# Substitutions in a minibinder against a DUF458 domain-containing protein

The target is a DUF458 domain-containing protein.

Target sequence: MFILIFKDIKGNRIDPLLHTSSLLKIHPQLKIYIGSDSQNLGKKTVYCTVIAYRFGNKGVHYIFNKKSQLLITDIWNRLWHEAELSLDTAVWLNEKLKVKIEIDMDYNYDETHKSFKLISAAKGWANSLGYKVNIKPQIQVATRAADYNCK

Starting binder: SLREEVERLAKEVRELIKQGKLTEEDAQSFENFMDIYEYPLERGLLTDQFSRHLMRFLRYLIEKYGGQ

This is the structural model for those sequences.
């Protein structure tokens, strides 16, 4: 069940459906990016999922969810869950609004063969759902904001 | 079971790959997704949600390459 609660940077609760719909009416050329990041902090794993809105070259606005759960020590499960959060959010939003969404994935594809396999699987999954995936060195809009807010 | 359905769909995709019907990129994505599926399966960490995502991907490949 998708129940993520989104907030703006001031802490106001934001309904992603109403917010996105309103922005599209004002800015029909709006670009929408969704991405996630995670960090292990003590005995918790913190996830941040971002919906980012880019207005041409004039700036980026975003809303985010931040949640903690029991520590996930297995790196592959933790990173895969980032992709799940991003794609589940995108599917939910697109089912309601029929909007074009791009997915940011901030996996370092030049580290190990395991990172490459994760990226390849997640990209294939996102593409099968009709989403373009942005992987480094492509511009990372949503995952950069997610990383900042995980800290 | 979800595991039985995943394995059935995966078998169909592997057959399409043997016939040379998938692009190299889609074939690689399939193999890597199956590796990611098998890793948590072996460790008792597999969720129903993961399996449903995988089945949706597998059905997409079968529709894309197995039909006319």
């Amino acid at each position: 069940m998708f129940i993520l609660i989104f907030k703006d940077i001031k802490g106001n609760r934001i309904d992603p459906l109403l917010h996105t719909s309103s922005l599209l009416k004002i800015h029909p050329q709006l670009k929408i990016y969704i991405g996630s990041d995670s960090q292990n902090l003590g005995k918790k794993t913190v996830y941040c999922t971002v919906i980012a809105y880019r207005f041409g070259n004039k700036g980026v606005h975003y809303i985010f969810n931040k949640k903690s759960q029991l520590l996930i020590t297995d790196i592959w499960n933790r990173l895969w869950h980032e992709a799940e959060l991003s794609l589940d959010t995108a599917v939910w939003l697109n089912e309601k609004l029929k909007v074009k969404i791009e997915i940011d994935m901030d996996y370092n594809y030049d580290e190990t063969h395991k990172s490459f396999k994760l990226i390849s699987a997640a990209k294939g999954w996102a593409n099968s759902l009709g989403y373009k995936v942005n992987i480094k060195p492509q511009i990372q809009v949503a995952t950069r904001a997610a990383d900042y807010n995980c800290k | 079971s979800l595991r039985e359905e995943v394995e059935r769909l995966a078998k169909e995709v592997r057959e399409l790959i043997k016939q040379g019907k998938l692009t190299e990129e889609d074939a690689q994505s399939f193999e890597n997704f199956m590796d990611i599926y098998e890793y948590p399966l072996e460790r008792g960490l597999l969720t129903d949600q993961f399996s449903r995502h995988l089945m949706r991907f597998l059905r997409y490949l079968i529709e894309k390459y197995g039909g006319q």

Every structure and binding effect described here is a computed prediction, not a measurement.

## The face around target Trp125

Predicted binding with methionine in place of the binder's Phe57 worsens relative to the starting design, which serves as the reference. Phe57, in the third helix, rests on target Gly124 and Ser128, whereas the variant has no reliable placement. Glycine leaves a shallow surface that a flat ring may cover better than a flexible chain.

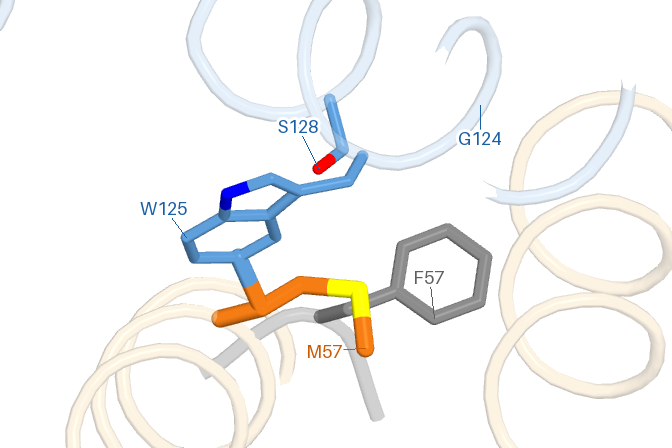
Methionine in place of Phe57 near target Gly124, Trp125 and Ser128, with the old side chain gray, the new orange and the target blue. In every panel, a dashed line is a polar contact in that particular model; the discussion ignores those that don't recur across predictions.

For the variant with lysine in place of His53, the predicted affinity declines. In the same helix, His53 lies against target Glu84 and Trp125 and hydrogen-bonds to Asp88. Lysine might seem suited to these acids, but the modelled complex becomes uncertain, suggesting that positive charge alone is not enough.

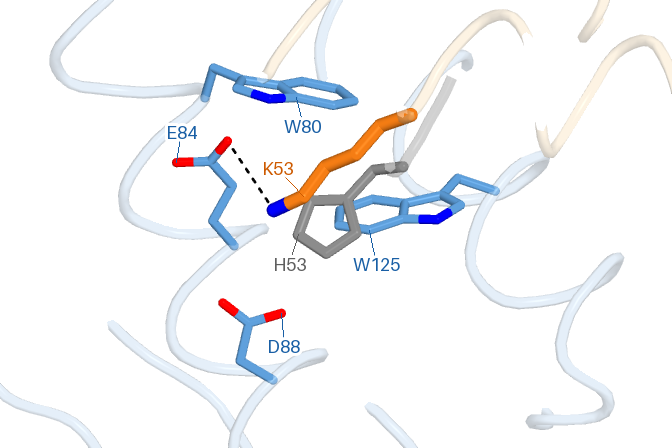
Lysine in place of His53 near target Trp80, Glu84, Asp88 and Trp125.

Leucine in place of both Phe33 and His53 renders the binder less potent in the prediction. Phe33, in the second helix, nestles among target Trp80, Ala121 and Trp125. The variant gives up that ring and a hydrogen-bonding group together, and either loss could explain its poorly defined fit.

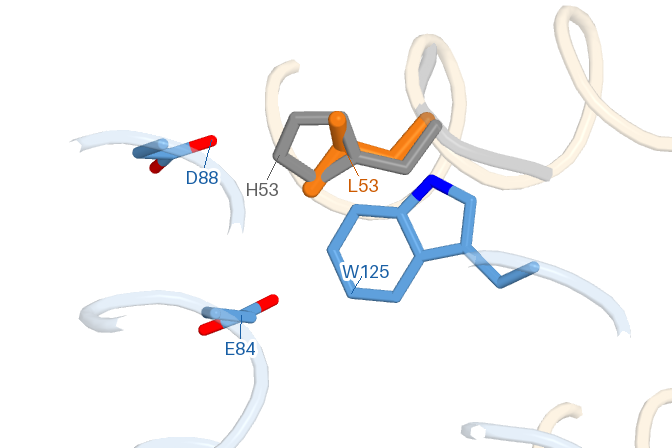
Leucine in place of His53, overlaid on the reference pose, near target Glu84, Asp88 and Trp125.

## Around target Ser120, Trp80 and Asp88

Predicted binding with aspartate in place of Asn32 holds, and the reference is unchanged. Both similarly shaped residues reach from the second helix to touch target Lys117 and Ser120 and hydrogen-bond to the serine. Aspartate also meets Ala121, with no evident benefit.

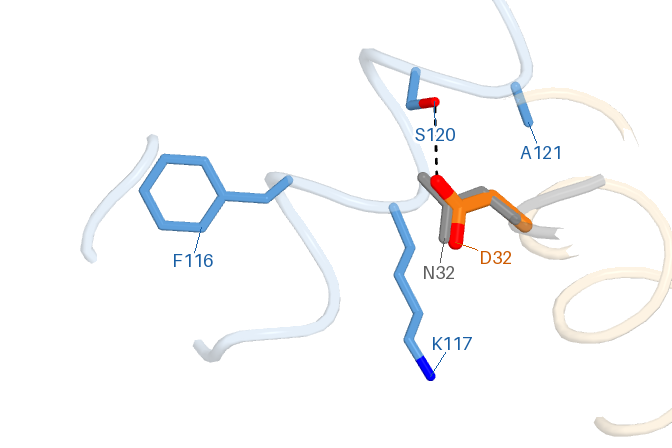
Aspartate in place of Asn32 near target Phe116, Lys117, Ser120 and Ala121.

For the variant with tyrosine in place of Phe50 and threonine in place of Phe57, the computed affinity declines. Phe50 leans on target Trp80 from the third helix. Tyrosine adds a hydroxyl there while threonine removes the ring over target Gly124, and the resulting uncertain arrangement cannot be assigned to either.

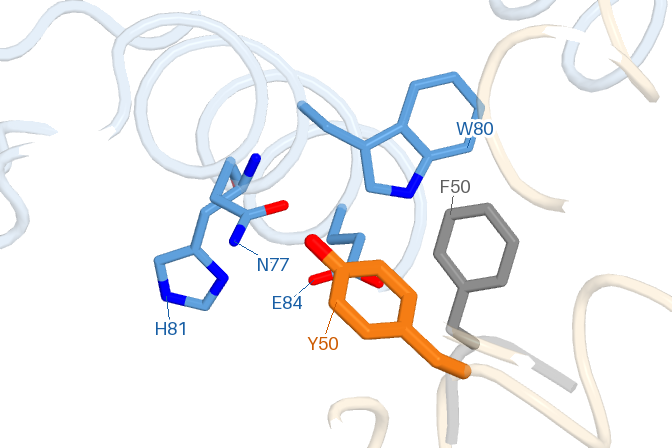
Tyrosine in place of Phe50, overlaid on the reference pose, near target Asn77, Trp80, His81 and Glu84.

Valine in place of Phe50 with isoleucine in place of Phe57 renders the binder a weaker predicted partner, without a dependable docking position. Both residues remain hydrophobic, but they may reach less far toward target Trp80 and Gly124, and their branching suits helices less well.

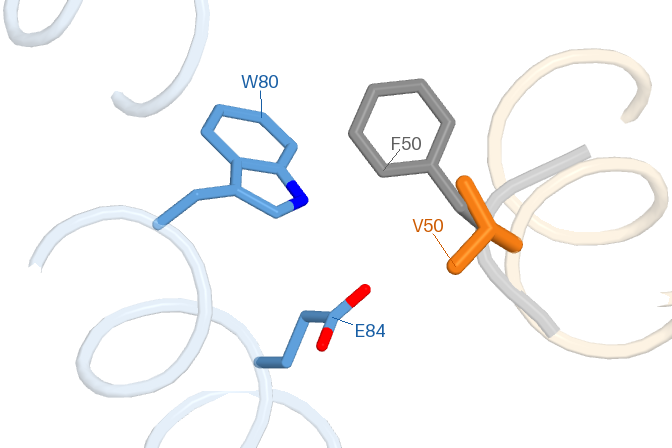
Valine in place of Phe50, overlaid on the reference pose, near target Trp80 and Glu84.

Modelled binding with leucine in place of Gln49 worsens, and the binder's placement becomes doubtful. This third-helix glutamine hydrogen-bonds to target Asp88. Leucine cannot, and a nonpolar group beside a carboxylate is probably unfavorable.

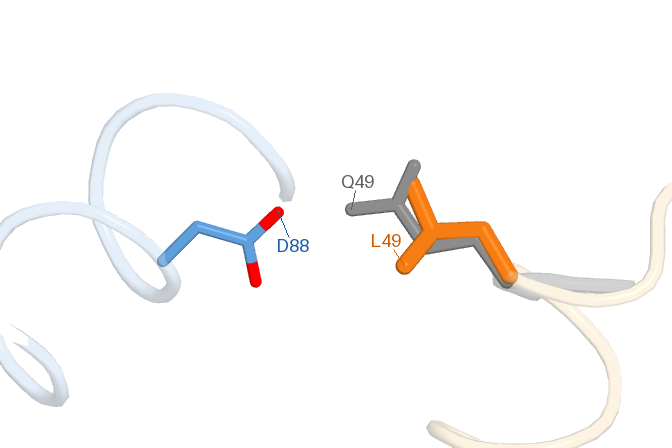
Leucine in place of Gln49, overlaid on the reference pose, near target Asp88.

## From target Gly124 to the edges of the site

For the variant with leucine in place of Phe57, the predicted affinity declines. Phenylalanine's contacts with target Gly124 and Ser128 give way to an unresolved interface. As with methionine, hydrophobicity seems no substitute for a broad ring.

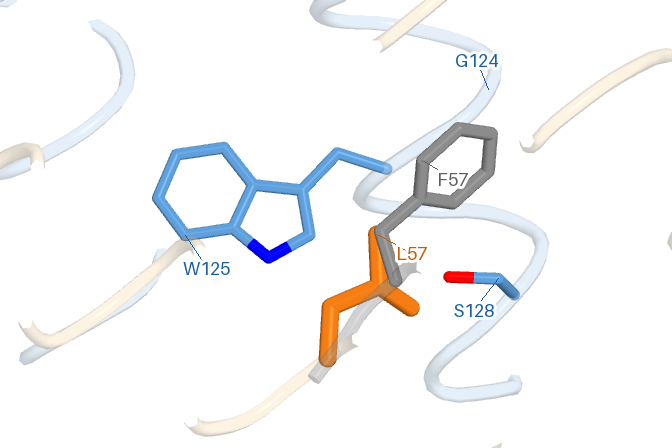
Leucine in place of Phe57 near target Gly124, Trp125 and Ser128.

Methionine in place of Tyr39 with glycine in place of His53 renders the binder less potent, as modelled. Tyr39, in the second helix, hydrogen-bonds to target Asp74 and lies against it and Trp76. Methionine is a poor hydrogen bonder, and glycine removes a side chain and may loosen the helix. Either could explain why no trustworthy complex emerges.

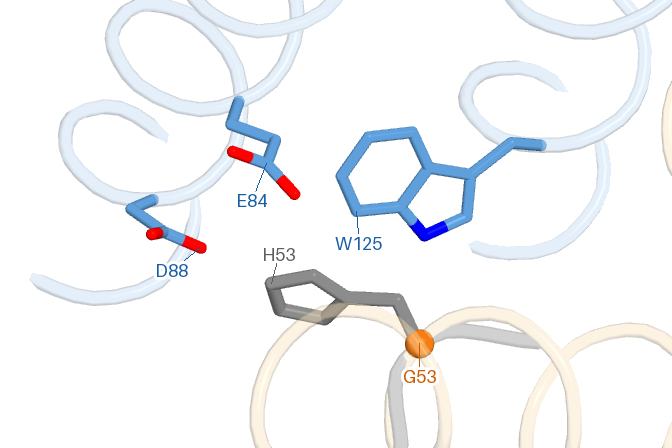
Glycine in place of His53, overlaid on the reference pose, near target Glu84, Asp88 and Trp125.

Predicted binding with glutamate in place of Arg56 holds, so the reference stays. This third-helix position trades contact with target Leu129 for a hydrogen bond to Trp125. Elsewhere, binder Tyr39 reaches target Lys114 and His53 bonds to target Glu84, while binder Ser29 loses its bond to the target's Ser120 backbone. These shifts may cancel.

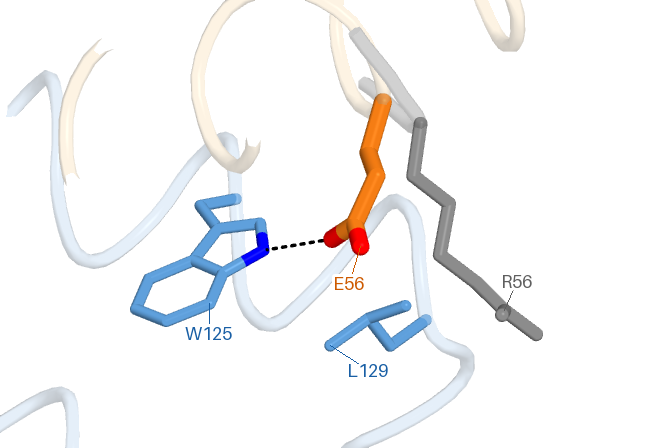
Glutamate in place of Arg56 near target Trp125 and Leu129.

For the variant with tyrosine in place of Glu25 and serine in place of Phe57, the expected affinity declines, and the binding geometry is unclear. Tyrosine cannot keep the second-helix salt bridge from Glu25 to target Lys123, and serine offers little cover for target Gly124. Earlier variants make the missing ring a suspect, though it is not isolated here.

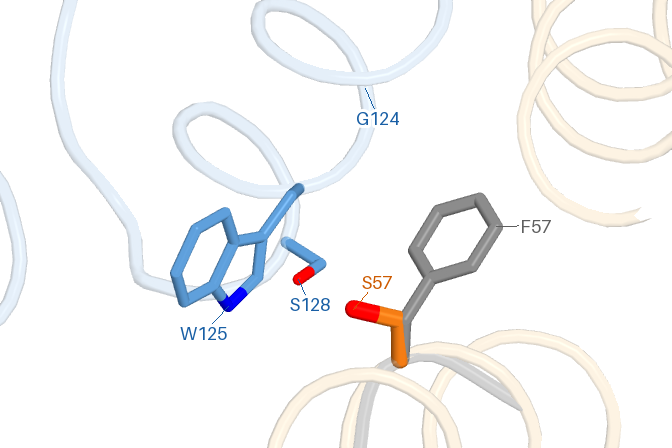
Serine in place of Phe57, overlaid on the reference pose, near target Gly124, Trp125 and Ser128.

## Target Glu84 and Ser120

Arginine in place of Phe50 with glutamine in place of His53 renders the binder far more potent in the prediction, and this variant becomes the reference. Arg50 keeps the contact with target Trp80, reaches Trp76, hydrogen-bonds to Asn77 and forms a salt bridge with Glu84. Gln53 stays against target Glu84 and Trp125 and hydrogen-bonds to Trp80 and Glu84.

Binder positions 49 and 53 both lose their bonds to target Asp88, so the new network around Glu84 apparently more than compensates. Neither substitution can be credited alone.

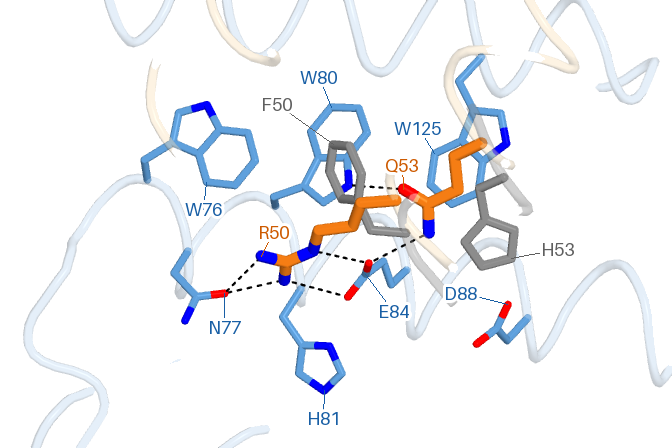
Arginine in place of Phe50 and glutamine in place of His53 near target Trp76, Asn77, Trp80, His81, Glu84, Asp88 and Trp125.

Predicted binding with aspartate in place of Asn32 improves on this new background, and the substitution is carried forward. Contacts with target Lys117 and Ser120, including the hydrogen bond, are unchanged and do not explain the gain. Attraction to the lysine may help, but the same substitution was neutral earlier, so any benefit seems to depend on context.

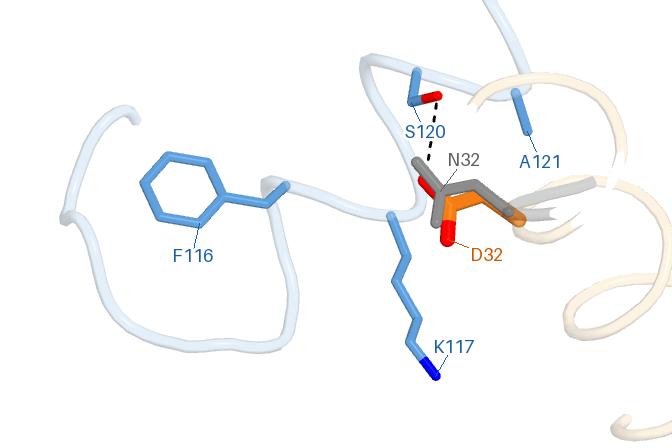
Aspartate in place of Asn32 near target Phe116, Lys117, Ser120 and Ala121.

For the variant with glutamine in place of Arg50 and leucine in place of Phe57, the predicted affinity declines sharply, leaving no credible docked structure. Glutamine cannot form arginine's salt bridge with target Glu84, and leucine, already unfavorable alone, removes the ring from target Gly124. Their shares of the loss are unknown.

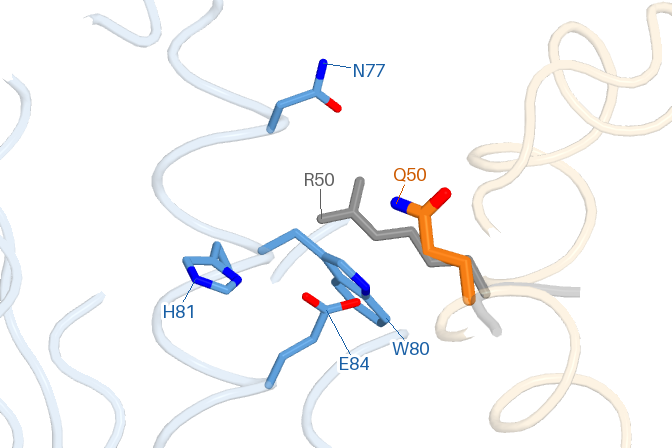
Glutamine in place of Arg50 near target Asn77, Trp80, His81 and Glu84.

Asparagine in place of Asp32 with leucine in place of Gln53 renders the binder far less potent, as computed, and its orientation uncertain. Asparagine undoes the preceding gain beside target Lys117, while leucine cannot make glutamine's hydrogen bonds to target Trp80 and Glu84. Both may contribute.

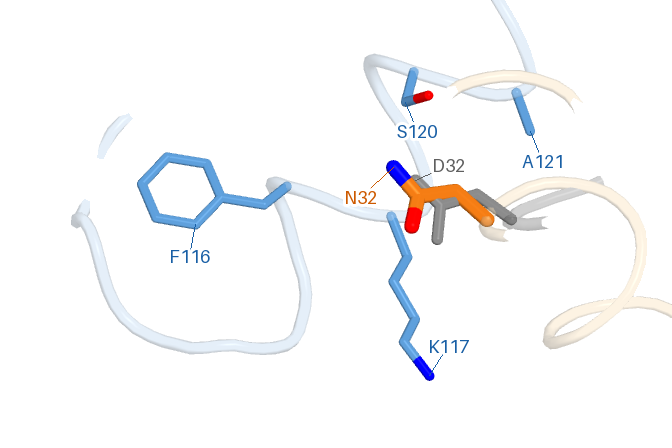
Asparagine in place of Asp32, overlaid on the reference pose, near target Phe116, Lys117, Ser120 and Ala121.

## Along the binder's second helix

Predicted binding with histidine in place of Tyr39 and phenylalanine in place of Pro40 improves greatly, making this variant the reference. His39 preserves tyrosine's hydrogen bond to target Asp74 and its contacts with Asp74 and Trp76. Pro40 had no consistent contact, whereas Phe40 lies against target Trp76, Asn77 and Trp80.

Nearby, binder Arg43 gains a salt bridge with target Asp74, binder Leu45 meets target Asn77, and Gln49 regains its bond to target Asp88. Added aromatic contact and removal of a helix-disrupting proline are plausible causes, although histidine's part cannot be separated.

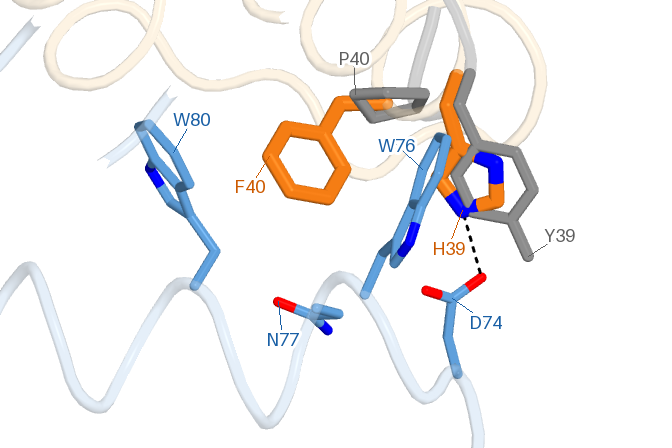
Histidine in place of Tyr39 and phenylalanine in place of Pro40 near target Asp74, Trp76, Asn77 and Trp80.

For the variant with glutamine in place of Ile36, the modelled affinity holds steady, and isoleucine is retained. Glutamine still touches target Trp76 and Trp80 but loses Leu118. Binder Asp32 and Phe57 pick up target Ala121 and Ser128 respectively, while Phe40 leaves target Trp76, Arg50 leaves target Trp80, and Gln49 releases target Asp88. The interface seems to absorb a polar residue by readjusting.

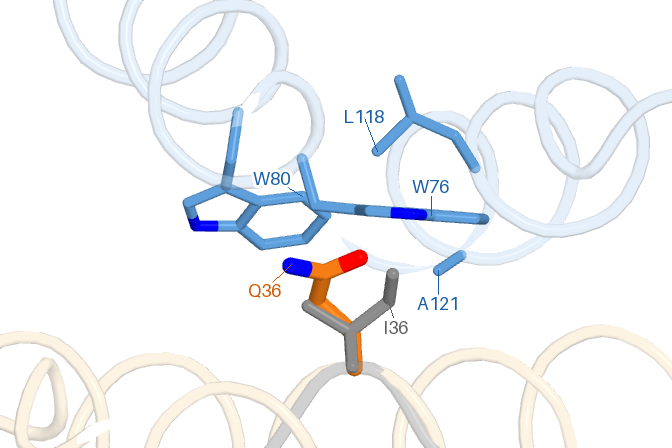
Glutamine in place of Ile36 near target Trp76, Trp80, Leu118 and Ala121.

Methionine in place of Glu25 renders the binder neither more nor less potent in the prediction, and glutamate stays. The salt bridge to target Lys123 gives way to a glancing contact, suggesting that this charge pair contributes little.

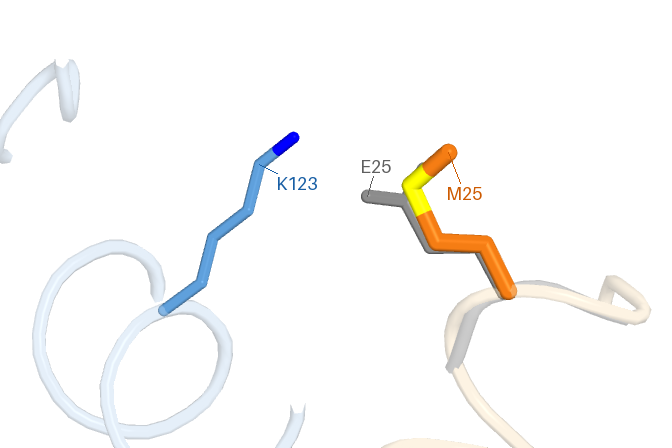
Methionine in place of Glu25 near target Lys123.

## What this target wants from a binder

The best design overall carries Asp32, His39, Phe40, Arg50 and Gln53. It is predicted to bind far better than the starting design, with a confidently modelled interface in which Asp32 also forms a salt bridge with target Lys117.

Final binder: SLREEVERLAKEVRELIKQGKLTEEDAQSFEDFMDIYEHFLERGLLTDQRSRQLMRFLRYLIEKYGGQ

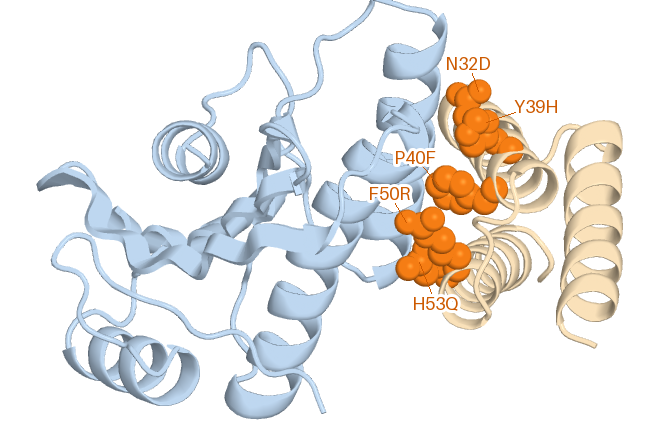
The whole final complex, with the target pale blue, the binder pale orange and side chains that differ from the start as orange spheres.

The predictions favor aromatic binder residues against the target's tryptophan-rich helical face: Phe33 and Phe40 around Trp80, and Phe57 over Gly124. They also favor polar partners matched to the target's charges: Arg50 with Gln53 at Glu84, Gln49 at Asp88, His39 and Arg43 at Asp74, and Asp32 beside Lys117. Support for positions 39, 40, 50 and the glutamine at 53 comes from paired substitutions, while Phe33 is never changed alone and Arg43 is never changed.

Binder positions 25, 36 and 56 each tolerate the alternative tested singly. The predictions argue against leucine at 49, against lysine at 53 and, less directly, against leucine or glycine there. Most consistently, they disfavor replacing Phe57 with a non-aromatic side chain.